# Substitutions in a minibinder against an ABM domain-containing protein

The target is an ABM domain-containing protein from Gammaproteobacteria.

Target sequence: MINLTAQFYAKVGQEEKLHQLLSAMLIPTRNETGCIRYCLFQDQADNRKFLFQEQFSDQAAFDEHCKEAHFISLLENLNGVIEEEPSITFYQSIEV

Starting binder sequence: SRKKAIDKLNRILNFLRKFAKKNANSKDKYAKETVKKFKKIDKKFLGGSPDIKKELKKLSDKELKEIKKDVDEAWDVFMKYLIKVMFPGYNYQ

Folding the sequences together gives this model.
Amino acid sequence: MINLTAQFYAKVGQEEKLHQLLSAMLIPTRNETGCIRYCLFQDQADNRKFLFQEQFSDQAAFDEHCKEAHFISLLENLNGVIEEEPSITFYQSIEV
Amino acid sequence: SRKKAIDKLNRILNFLRKFAKKNANSKDKYAKETVKKFKKIDKKFLGGSPDIKKELKKLSDKELKEIKKDVDEAWDVFMKYLIKVMFPGYNYQ
């Protein structure tokens, strides 16, 4: 299991464009064989902030996600839309 | 399938070609390595042709397997560059 969050921060005035670009990832990523969870959130207090919660079956599934057409398209379209580089954090599951 | 493999390789190689043009003089070690790896693939399989998909269709199944391996290696280095520059919070834990 690969668990991560990806945080995006839009430039002022680019909030709707970023919303569109990130939303376009949802259906294609969820159709990937190794995608278990892929959810997008917008911060309630700051509409420039977006968060993905992501889960992939293994490292190979995540590596393939990063080669998908929709992932590459996102990379090509982020220039001039984001205020800063996205922040990605990987998590270890806690079992009880 | 052969068609799906060619479509995927074509998309990645077109992206890497654009990246290599924009980063030809980069001082970043991962960007430099990515450009070097792409140029080697281009020389070995593509001959500098502007139509990457056409060149991929000419390759044998053995050659497609070889270029796929080289592309995967170039992409892995590109992802290190991307993580370093665009995802500074990423740490392998």

All structures and outcomes described here come from computed predictions, with no affinity measured.

## R11W

The binder substitution R11W is predicted to impair binding. In the starting design, R11 on helix 1 rests against target A69 and I72. The mutant cannot be placed reliably on the target, so its contacts are unknown, though a rigid indole may be too bulky here. The starting design remains the parent sequence.

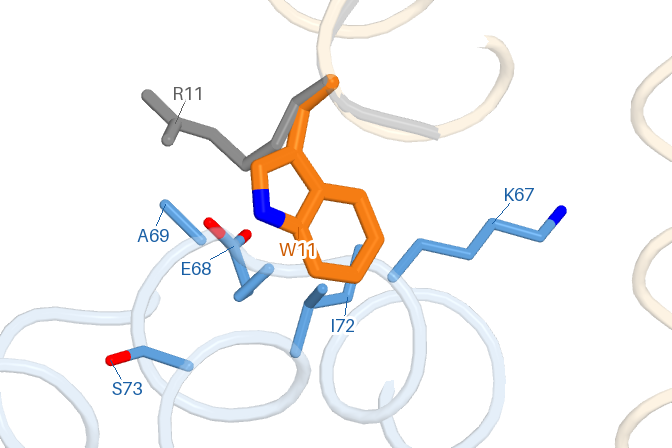
R11W, overlaid on the earlier pose near target A69 and I72, with the old side chain gray, the new one orange and target residues blue. Only one of the repeated predictions is pictured each time, with dashes for its possible hydrogen bonds; the text counts only contacts that most of the models share.

## F87A

Predicted affinity is much higher with F87A. In the loop after binder helix 4, phenylalanine contacts target P86 and I88, whereas alanine meets the strand residues I88 and F90. Binder I83 also reaches target F90, and binder M86 gains a backbone-to-backbone hydrogen bond with target I88. The small side chain probably lets the main chains approach each other. This mutant becomes the parent sequence.

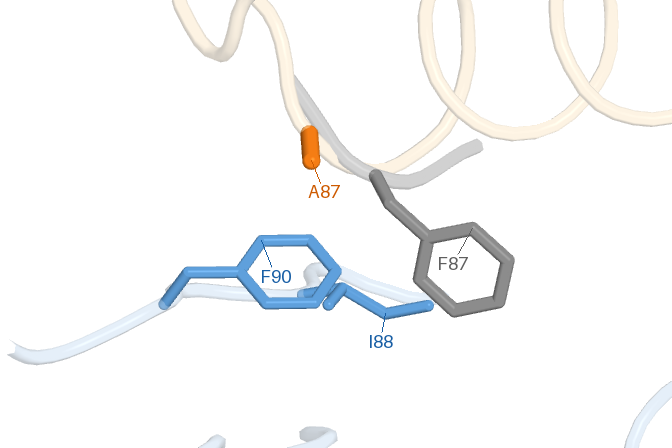
F87A beside target I88 and F90, with the old binder overlaid on the new pose.

## M79I with F87A

M79I leaves predicted binding essentially unchanged. Methionine on binder helix 4 touches target C66; isoleucine keeps that contact and adds target F71, while binder I83 reaches target F62. The added contacts bring no evident benefit, and M79 stays.

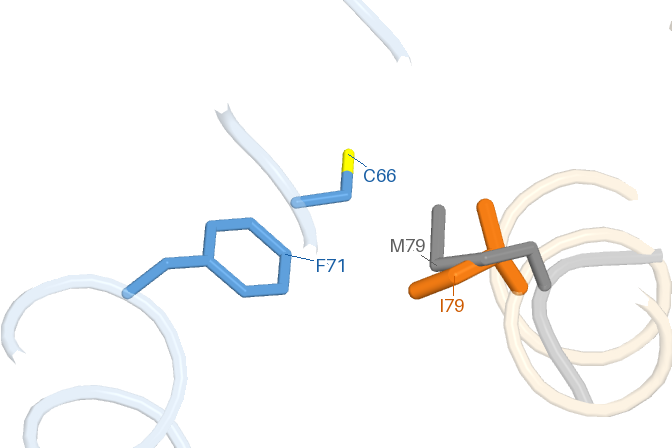
M79I beside target C66 and F71.

## L82M

L82M is predicted to be harmless, but offers no gain. Either side chain extends from binder helix 4 to target F71 and L75, suggesting that this hydrophobic patch accepts branched and flexible chains of similar size. The parent sequence keeps L82.

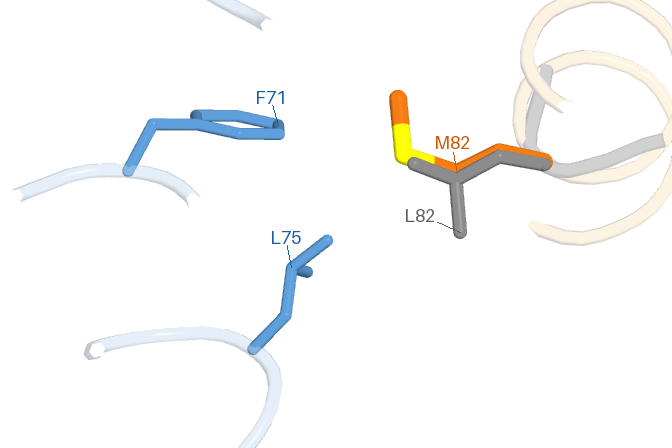
L82M with target F71 and L75.

## R11V

Predicted binding is improved by R11V. Valine lies against the same target residues as arginine, A69 and I72. Both are nonpolar, so a compact, uncharged side chain plausibly suits them better than a long, charged arginine or a bulky tryptophan. V11 joins A87 in the parent sequence.

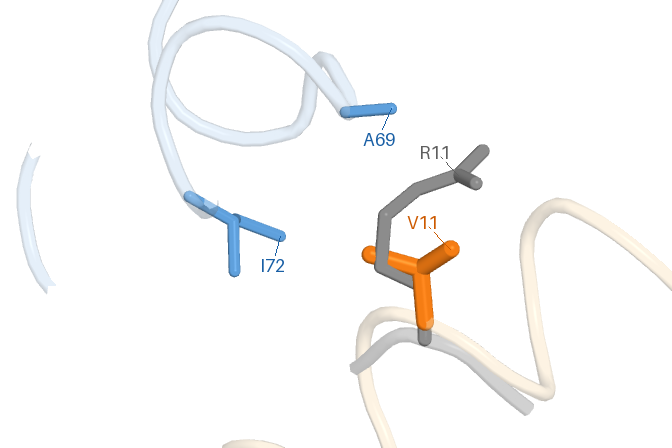
R11V next to target A69 and I72.

## M79I with R11V/F87A

With V11 in place, M79I is predicted to be harmful. Both side chains contact target C66, and binder I83 again gains target F62. However, binder V11 loses target A69 and binder W75 loses target C66. The branched residue may shift how the helices sit in this background. It is not carried forward.

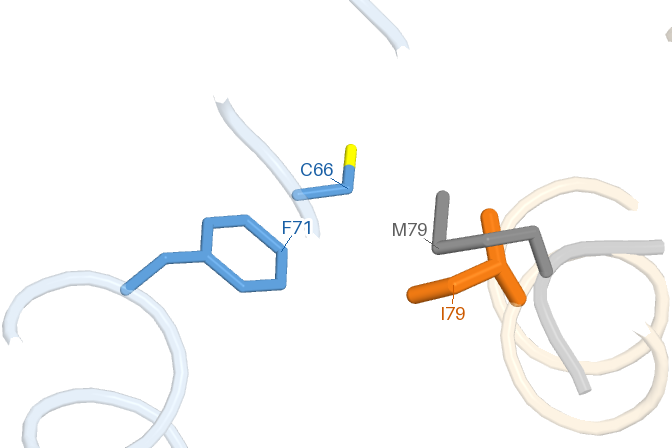
M79I near target C66 and F71.

## M86F

Predicted affinity is about the same with M86F. At the end of binder helix 4, phenylalanine preserves methionine's contacts with target P86 and I88, including the backbone hydrogen bond to I88. The ring also reaches target L75 and E85, so there appears to be room for it, without any advantage. M86 is retained.

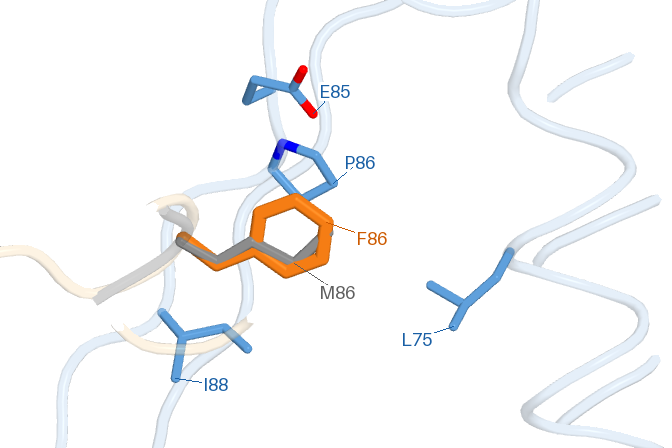
M86F among target L75, E85, P86 and I88.

## A87E

A87E is predicted to impair binding severely. Alanine fits against target I88 and F90, but glutamate only grazes I88. Binder Y90 loses target F90, binder Y92 loses its hydrogen bond to target D63, and binder V11 leaves target A69. New contacts from binder M79 to target F71 and binder Y92 to target E85 do not compensate. Both size and charge probably count against glutamate on this nonpolar surface, and A87 stays.

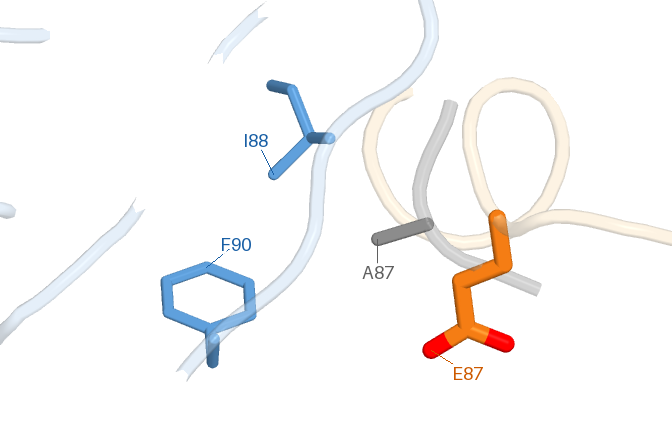
A87E beside target I88 and F90.

## I12V

The I12V mutant has lower predicted affinity. On binder helix 1, either residue makes only glancing contact with target K67 and I72, so the contacts do not explain the result. The missing methyl group might matter for packing within the binder. I12 is kept.

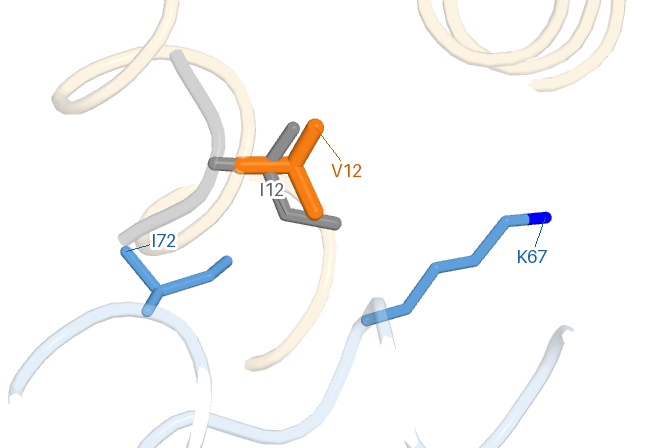
I12V near target K67 and I72.

## D72P

Predicted binding is reduced by D72P. Aspartate on binder helix 4 forms a salt bridge with target K67, which proline scarcely reaches. Binder D76 pairs with that lysine instead, and binder M79 gains target F71. Loss of the original charge pair is a likely cost, and proline may also distort the helix. The substitution is dropped.

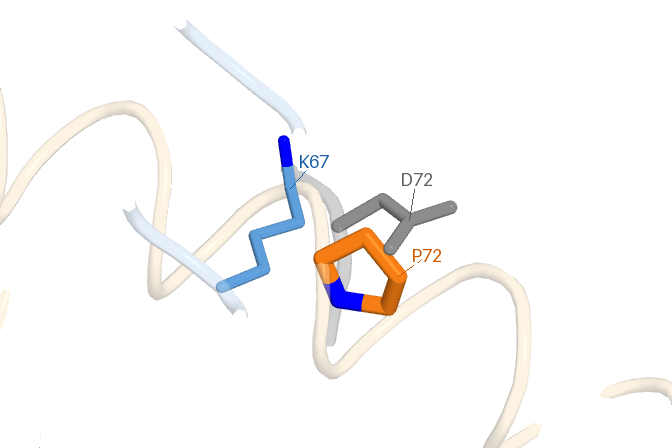
D72P with target K67.

## D72Y

D72Y is also predicted to be harmful. Tyrosine lies along target K67 but cannot form a salt bridge, and binder D76 again takes up that role. Since two very different uncharged replacements fare worse, the carboxylate itself probably matters. D72 remains in the parent sequence.

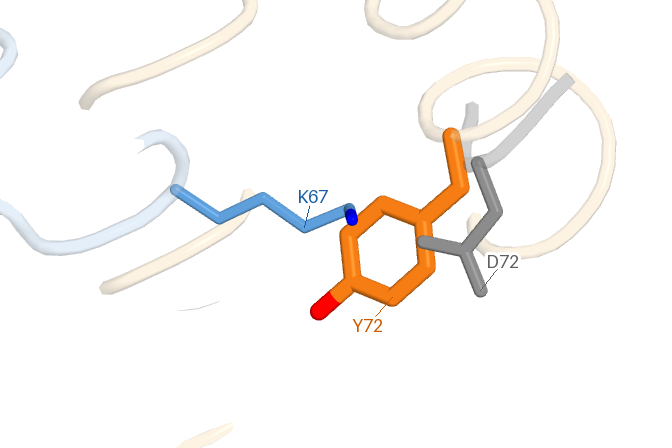
D72Y beside target K67.

## W75L

W75L is predicted to improve binding. Tryptophan on binder helix 4 contacts target C66, K67 and I72 and donates a hydrogen bond to the C66 backbone; leucine keeps only the K67 contact. Elsewhere, binder K8, K18 and D72 settle against target A69, E76 and K67, respectively, although binder V11 loses target I72. Removing the large ring may let both helices seat better, outweighing the lost hydrogen bond. The parent sequence now carries R11V/W75L/F87A.

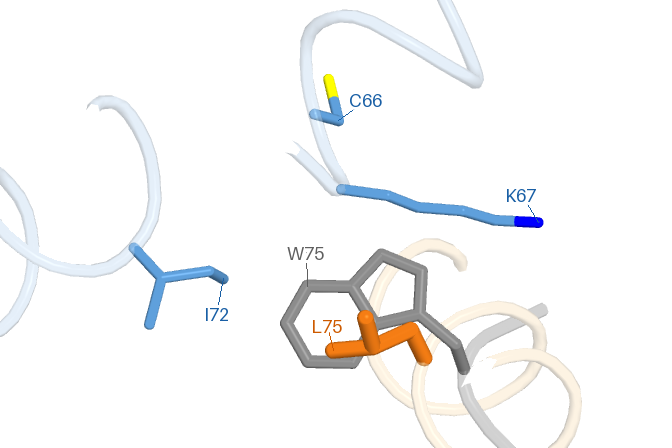
W75L with target C66, K67 and I72.

## D76W

Predicted affinity is far lower with D76W. In the current parent sequence, D76 on helix 4 forms a salt bridge with target K67. Tryptophan gives this up for a marginal contact with target D63, and the salt bridge from binder K8 to target E68 also disappears. Lost charge pairing and added bulk could both contribute. D76 is retained.

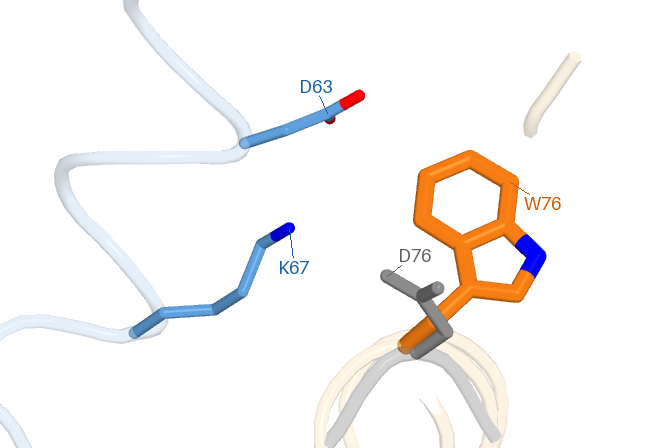
D76W near target D63 and K67.

## M79I with R11V/W75L/F87A

In this background, M79I is predicted to be helpful. Methionine and isoleucine both contact target D63, C66 and K67, and binder Y92 gains a contact with target Q59. Only W75L separates this parent sequence from the one in which M79I reduces predicted binding. Positions 75 and 79 are one helical turn apart, so the smaller leucine may make room for isoleucine's branch. I79 is carried forward.

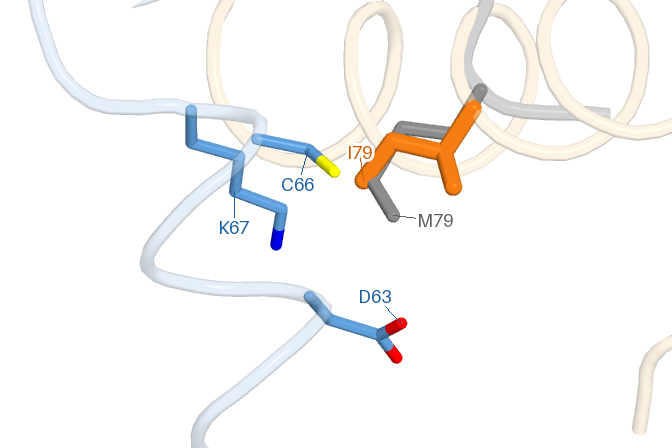
M79I among target D63, C66 and K67.

## T34V

T34V makes no appreciable difference to predicted binding. Neither residue, on binder helix 2, touches the target consistently. Binder L82 loses its contact with target L75, at no apparent cost. The parent sequence keeps T34.

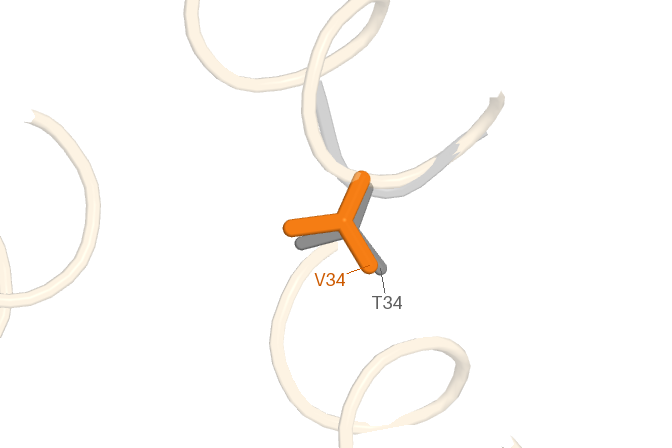
T34V, with no target residue near enough to be drawn.

## M86I

The M86I mutant shows reduced predicted binding. Isoleucine retains methionine's contacts with target P86 and I88, along with the backbone hydrogen bond. The losses are farther away: binder K8 no longer pairs with target E68, and binder Y92 leaves target Q59. Given that phenylalanine is tolerated in an earlier background, branching next to the backbone may be the difficulty, though the local contacts do not show this. M86 stays.

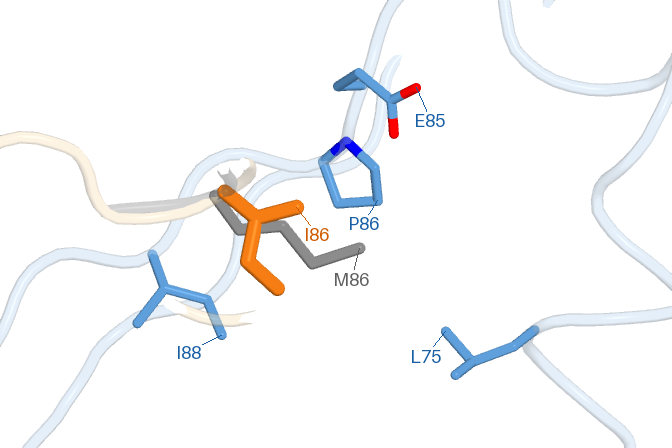
M86I with target L75, E85, P86 and I88.

## V85K

Predicted binding is effectively unchanged by V85K. Valine on binder helix 4 leans against target E85, and lysine turns that contact into a salt bridge. The cost of ordering and partly desolvating the lysine may cancel the attraction. V85 is kept.

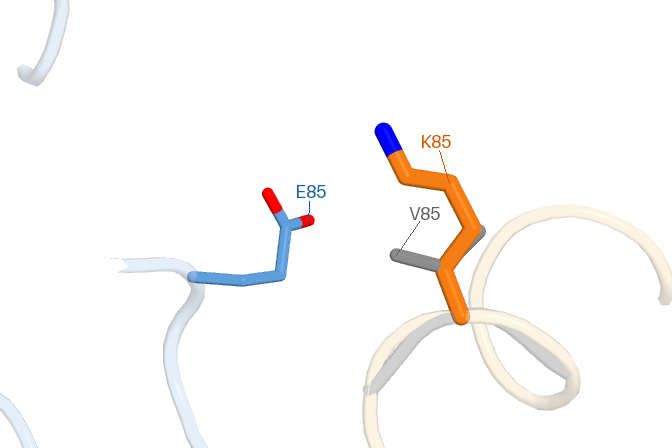
V85K beside target E85.

## A87I

A87I sharply lowers predicted affinity. Of alanine's partners, isoleucine keeps target F90 but loses I88. Binder I83 and Y90 both lose target F90, and binder Y92 loses target Q59. Phenylalanine, glutamate and isoleucine all fare much worse than alanine, which points to size as the main constraint. A87 is retained.

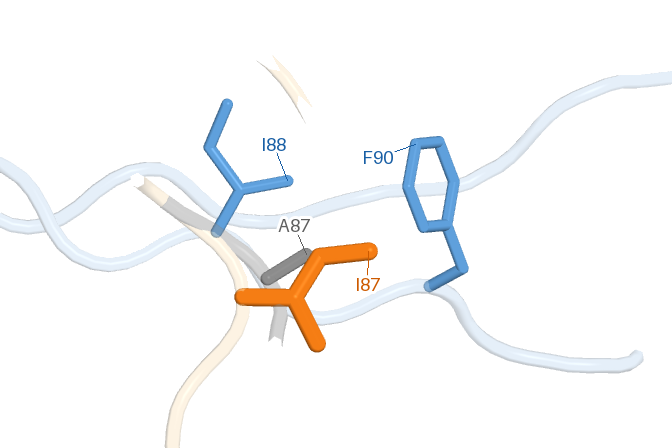
A87I next to target I88 and F90.

## R11V/W75L/M79I/F87A

The best design of the series carries R11V/W75L/M79I/F87A. Its predicted affinity is much higher than that of the starting design, and its interface is modelled with confidence.

Final binder sequence: SRKKAIDKLNVILNFLRKFAKKNANSKDKYAKETVKKFKKIDKKFLGGSPDIKKELKKLSDKELKEIKKDVDEALDVFIKYLIKVMAPGYNYQ

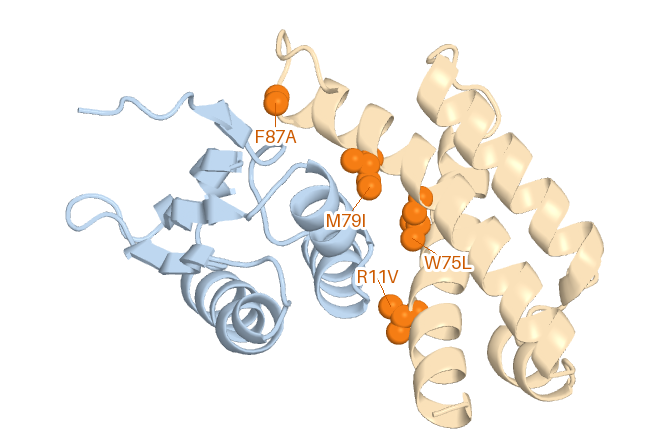
The whole final complex, with the target pale blue, the binder pale orange and side chains that differ from the start as orange spheres.

The predictions favor a binder that covers the target's helical surface with nonpolar side chains from helices 1 and 4. Binder V11 meets target A69, while binder F15, F78 and L82 cover the patch formed by target F71, I72 and L75. Binder L75 and I79 lie against target K67, and binder I83 spans target F62 and F90. Compact aliphatic residues are preferred at binder positions 11 and 75, and isoleucine at 79 helps only in the background containing W75L.

At the target's strand, the predictions favor a very small residue at binder position 87, which appears to permit the backbone hydrogen bond from binder position 86 to target I88. Methionine or phenylalanine suits that neighboring position. Acidic residues are favored at binder positions 72 and 76, facing target K67. Binder K8 and K18 also pair with target E68 and E76, although no substitution tests them.

The binder changes predicted to do most harm are a larger side chain at 87 and tryptophan in place of D76. The predictions also argue against tryptophan at 11, valine at 12, proline or tyrosine at 72, and isoleucine at 86.